# Designing a minibinder for a bacterial multi-ubiquitin domain-containing protein

Target: MPDATHYPSPSEAPAGQDENPTVRHTVEIRVNKKPVDIKGPRVTGLEIKQAAIAQGVQIELDFVLSEELPSGESKVIGDADVVTVTKHSTFTAVADDDNS

Starting binder: SLKLKLSPGVNPDQVEEVVGYVVNFDDAENPRELARDFMNLSKKYGISDRDIIIGLILFAIEKGLPVEEQLSKLKKVMALVKEIEAEEAAAAQ

All structures and effects here come from prediction, with no binding measured.

## Helix 1 and its neighbors

What does E16K do to the starting binder, our first template, where E16 hydrogen-bonds to and packs against target T84? Computed binding goes down, and no reliable pose emerges. A positive charge probably sits poorly near target R42.

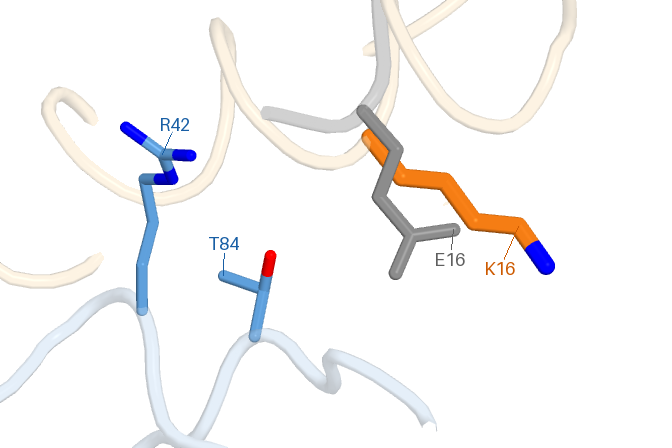
E16K near target R42 and T84, with the old side chain gray, the new one orange and target residues blue. Each close-up shows one of several predicted models, with close polar atoms joined by dashes; the description keeps to bonds found in a majority of the models.

How does D13Q/E17F/D37Q/K63Y fare? Binder D13 and K63 form salt bridges with target R42 and E67, respectively; E17 rests on R42, and D37 grazes target T22 and V23. The variant is predicted to bind much more weakly and has no clear placement. Removing charge pairs may explain this.

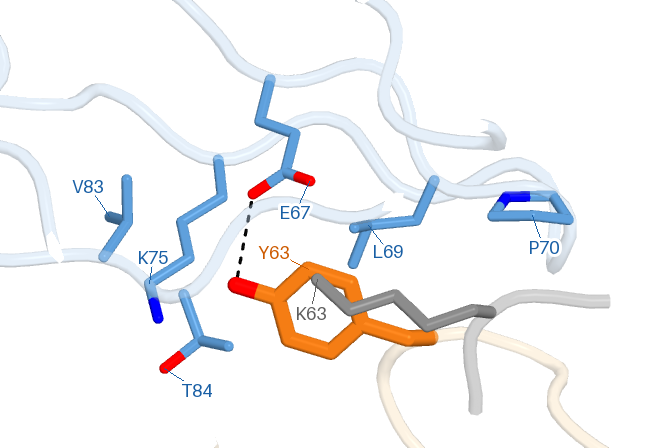
K63Y with target E67, K75 and T84.

What follows from E17Y/N24K, given that binder E17 lies against target R42 and N24 hydrogen-bonds to the backbone of target V85? The modelled interaction gets much weaker, with an uncertain pose. Both substitutions make the binder less negative, perhaps unwelcome near R42.

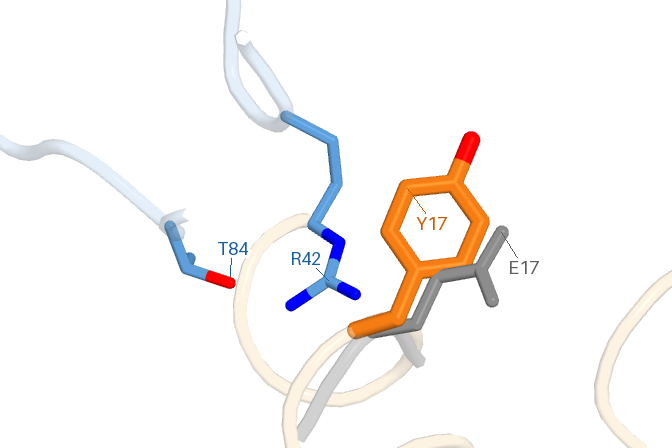
E17Y, overlaid on the earlier pose, with target R42 and T84.

What about N24I/E33D/L34V/D37E? Besides N24's hydrogen bond, the old residues offer little: L34 skims target H25, D37 skims target T22 and V23, and E33 has no lasting contact. This step is predicted to strengthen binding greatly and becomes the template. I24 packs on target H25 and P41, V34 on H25, and D33 on target V23, while binder K63 gains a hydrogen bond to the target's T84 backbone. Closer packing around H25 plausibly outweighs the lost bond, though no substitution is isolated.

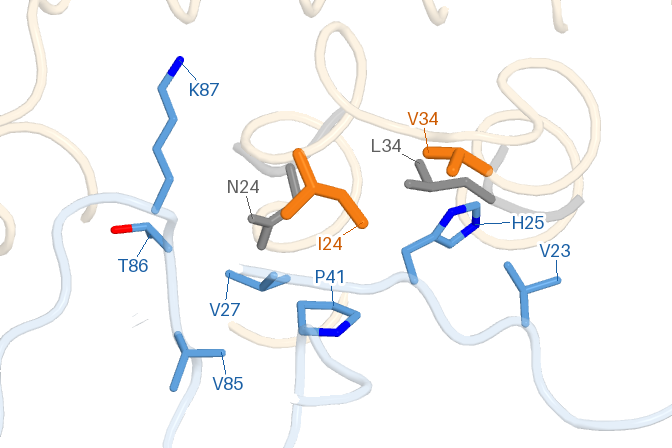
N24I and L34V with target V23, H25, P41 and V85.

What happens with D27W/N30W, where binder D27 pairs with target K87 and N30 only brushes target H25? Computed binding falls sharply. W27 lies against target T86 and K87, W30 finds no stable partner, and binder D33 and V34 lose their packing. Despite new contacts from binder E16 and E62, bulk seems a poor exchange for the salt bridge.

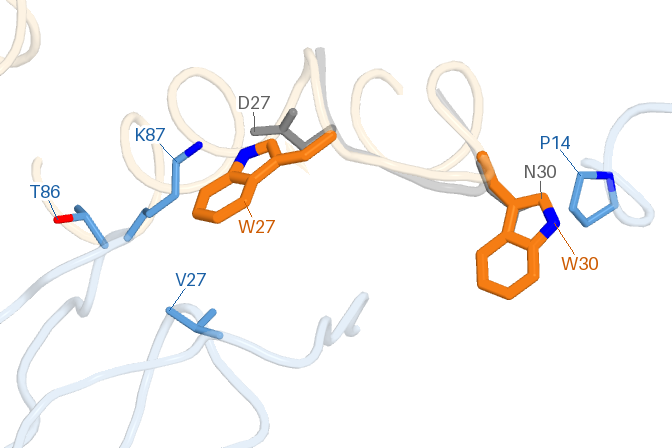
D27W and N30W with target T86 and K87, the old binder overlaid on the new pose.

How does S7N/V22I/N30D/D33E compare? Binder S7 and V22 have no persistent target contact, N30 brushes H25, and D33 packs on target V23. The variant is predicted to bind more weakly. E33 keeps that packing and D30 loses a marginal contact, which leaves the decline largely unexplained.

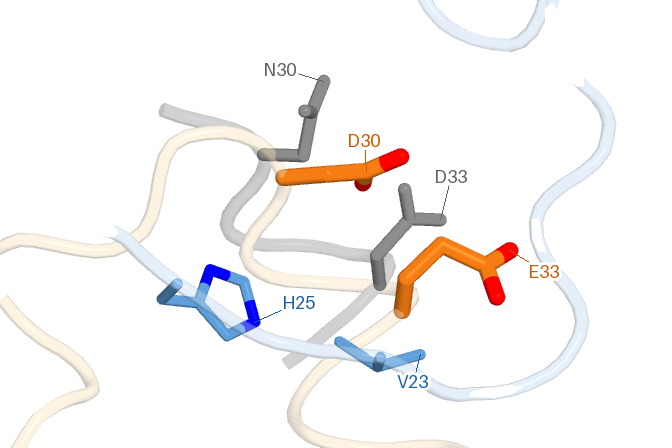
D33E and N30D with target V23 and H25.

## Around the target's R42 and T84

What is the effect of E16P/E37A? In this template, binder E16 pairs with target R42 as well as bonding to T84, and E37 grazes target T22 and V23. The modelled interaction becomes far weaker, without a dependable pose. Proline removes the carboxylate and may also distort helix 1.

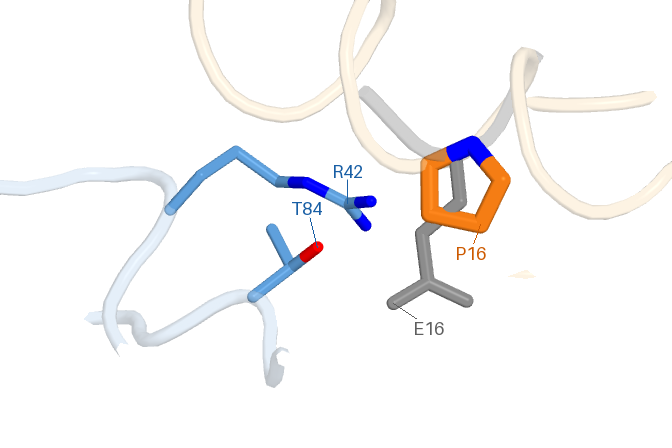
E16P, overlaid on the earlier pose, with target R42 and T84.

Where does D13E/G20S/K63L/G64A lead? Binder D13 pairs with target R42, and K63 engages target E67 and the T84 backbone. G20 lightly touches target P41 and T84, and G64 target P70. The step is predicted to weaken binding greatly, leaving the placement unresolved. Leucine cannot make lysine's polar contacts, and replacing the glycines may add crowding.

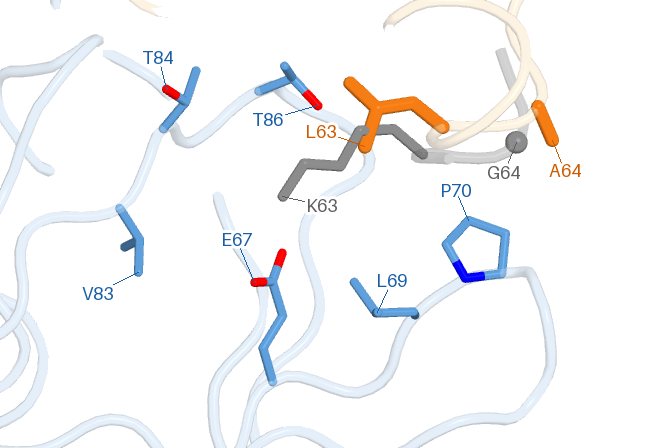
K63L and G64A with target E67, P70 and T84.

What does E16Q alone do to the binder's link with target R42 and T84? Computed binding goes down steeply. Q16 hydrogen-bonds to T84 through its own backbone but cannot form the salt bridge. Binder E17 now pairs with R42, while D13 loses that pairing and D33 its packing. Since glutamine is about glutamate's size, the charge itself appears to matter.

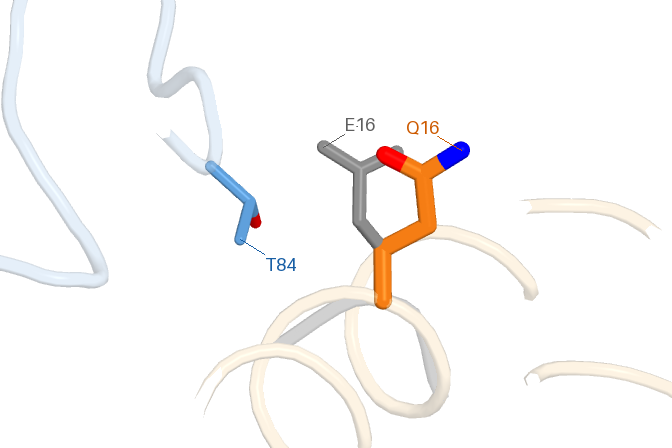
E16Q with target T84, the old binder overlaid on the new pose.

And G20N/I24L/D27E/N30I? Binder I24 packs on target H25 and P41, D27 pairs with target K87, and G20 and N30 make only glancing contacts. This variant is predicted to bind far more weakly, and its pose is uncertain. Asparagine may crowd position 20, or the similar residues at 24 and 27 may fit less well.

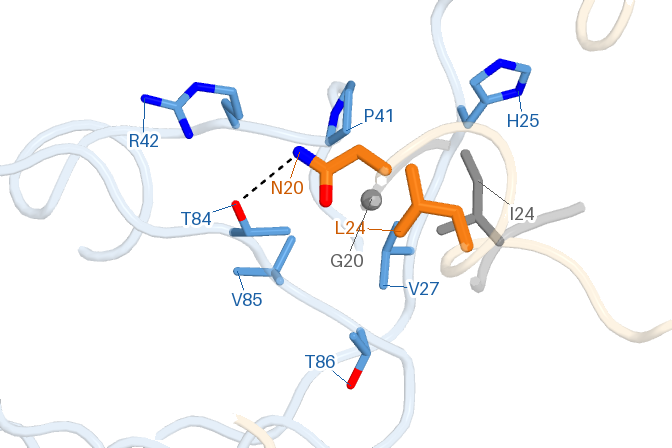
I24L and G20N with target H25, P41 and T84.

## The rim and the target's T86 to H88 loop

What comes of E37R/L65N, when binder E37 skims target T22 and V23 and L65 rests on target H88? The modelled interaction weakens greatly, and no clear pose is found. Either the charge reversal or the loss of leucine's nonpolar surface could be responsible.

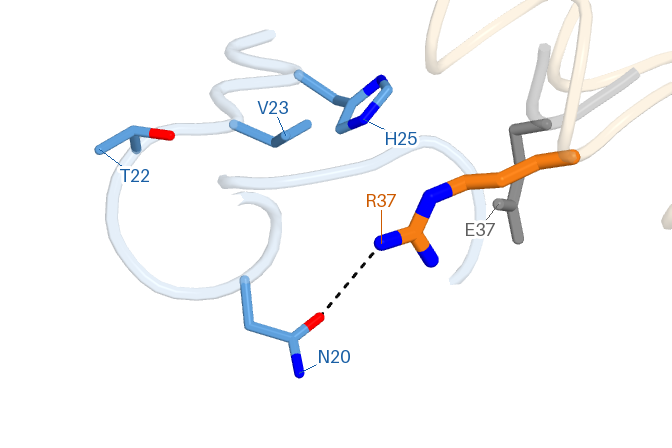
E37R with target T22, V23 and H25.

What if L65H alone changes the binder residue lying against target H88? It is predicted to weaken binding severely, again without a reliable pose. Position 65 thus matters by itself. As with asparagine, a more polar side chain probably cannot reproduce leucine's packing.

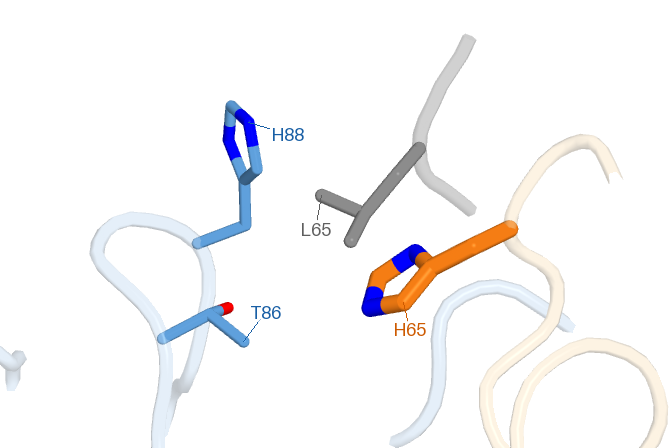
L65H with target T86 and H88.

How does V23A/E37D/F59Y/K63Q turn out? Binder V23 packs on target T86, F59 on T84 and T86, and K63 engages E67 and T84, while E37 is peripheral. Computed binding drops a long way. A23 and Q63 barely reach the target, Y59 keeps only T84, and binder D13 and E16 lose contacts with R42 and T84, respectively. D37 gains bonds to target R24 and H25, and binder D27 engages K87 further, but these gains apparently cannot offset a loosened center.

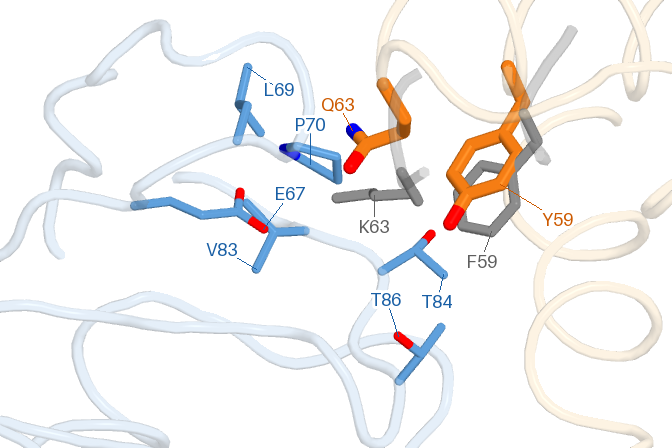
K63Q and F59Y with target E67, T84 and T86.

What does V23T do, adding a hydroxyl where the binder packs on target T86? The variant is predicted to bind more tightly and becomes the template. T23 itself only grazes T86, but binder L65 now packs there. A small rearrangement may be the benefit, although the contacts do not settle this.

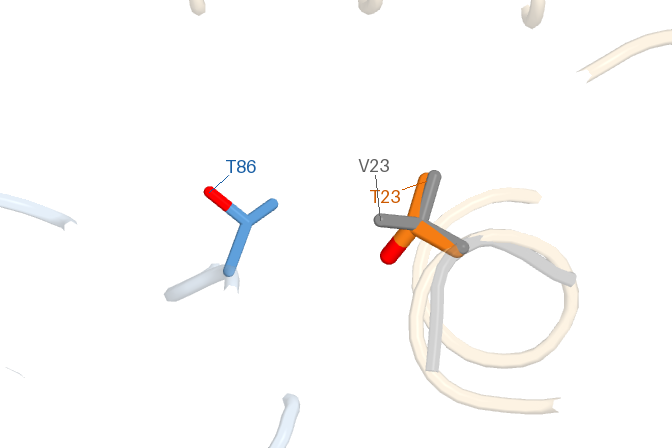
V23T with target T86.

What should we expect from E16M/I24F/E62K/L65H? Binder E16 engages target R42 and T84, I24 packs on H25 and P41, E62 pairs with target K75, and L65 rests on T86. The modelled interaction gets much weaker, with no trustworthy placement. The step removes acidic partners for R42 and K75 and repeats L65H, so F24 cannot be judged separately.

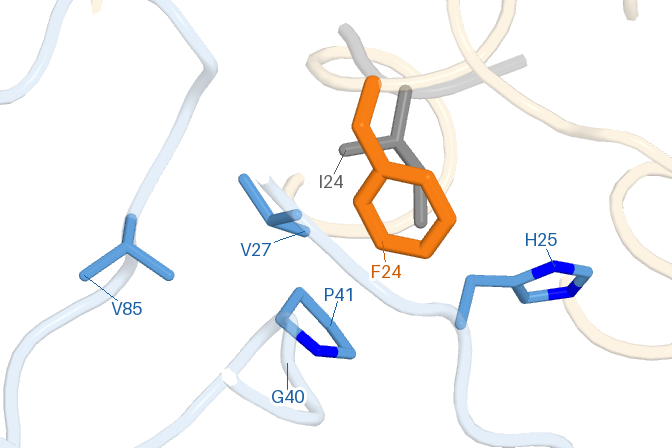
I24F with target H25, V27 and P41.

## Helix 4

What about K73A/M78Q, at binder positions with no sustained target contact? Computed binding goes up, and the variant becomes the template. Neither new residue makes a lasting contact, though binder K63 now packs on target T86. The effect is presumably indirect, and the contacts do not reveal its cause.

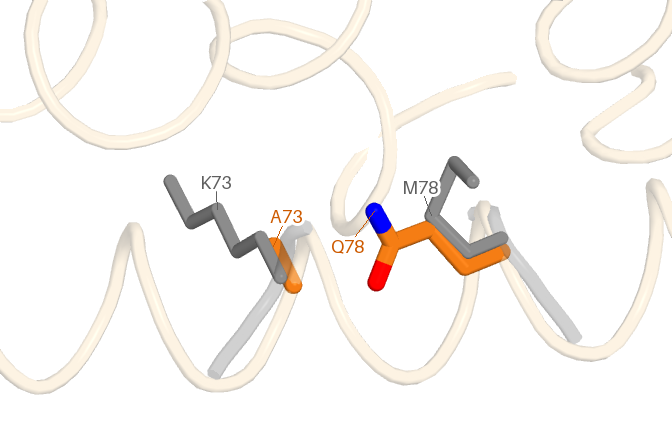
K73A and M78Q, with no target residue close enough to draw.

## What the predictions favor

The best design carries V23T/N24I/E33D/L34V/D37E/K73A/M78Q. It has a confidently modelled interface and is predicted to bind far more tightly than the starting binder.

Final binder: SLKLKLSPGVNPDQVEEVVGYVTIFDDAENPRDVAREFMNLSKKYGISDRDIIIGLILFAIEKGLPVEEQLSALKKVQALVKEIEAEEAAAAQ

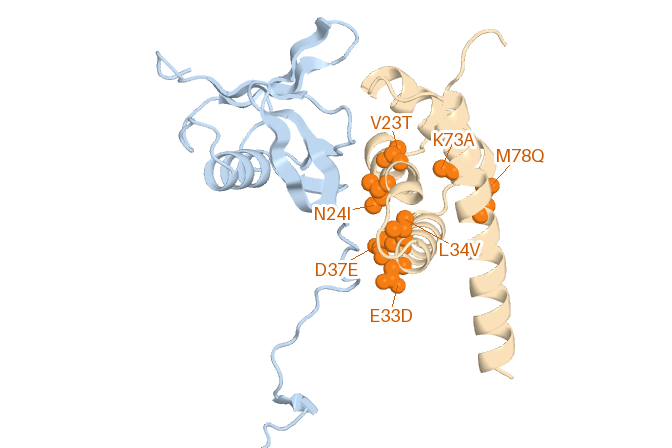
The final complex, with the target pale blue, the binder pale orange and side chains changed from the start as orange spheres.

The predictions favor matched charges: binder E16 against target R42 and T84, D27 against K87, E62 against K75, and K63 against E67. The evidence is most direct for E16, since the others changed only in combination.

They also favor close packing, with binder Y21 and I24 covering target P41, I24 also meeting H25, D33 and E37 lying against target V23, F59 against T84 and T86, and L65 against T86 and H88. Threonine is preferred to valine at binder position 23.

Avoid neutralizing or reversing E16 and putting polar residues at 65. More tentatively, avoid replacing K63, enlarging G20 or placing tryptophans at 27 and 30.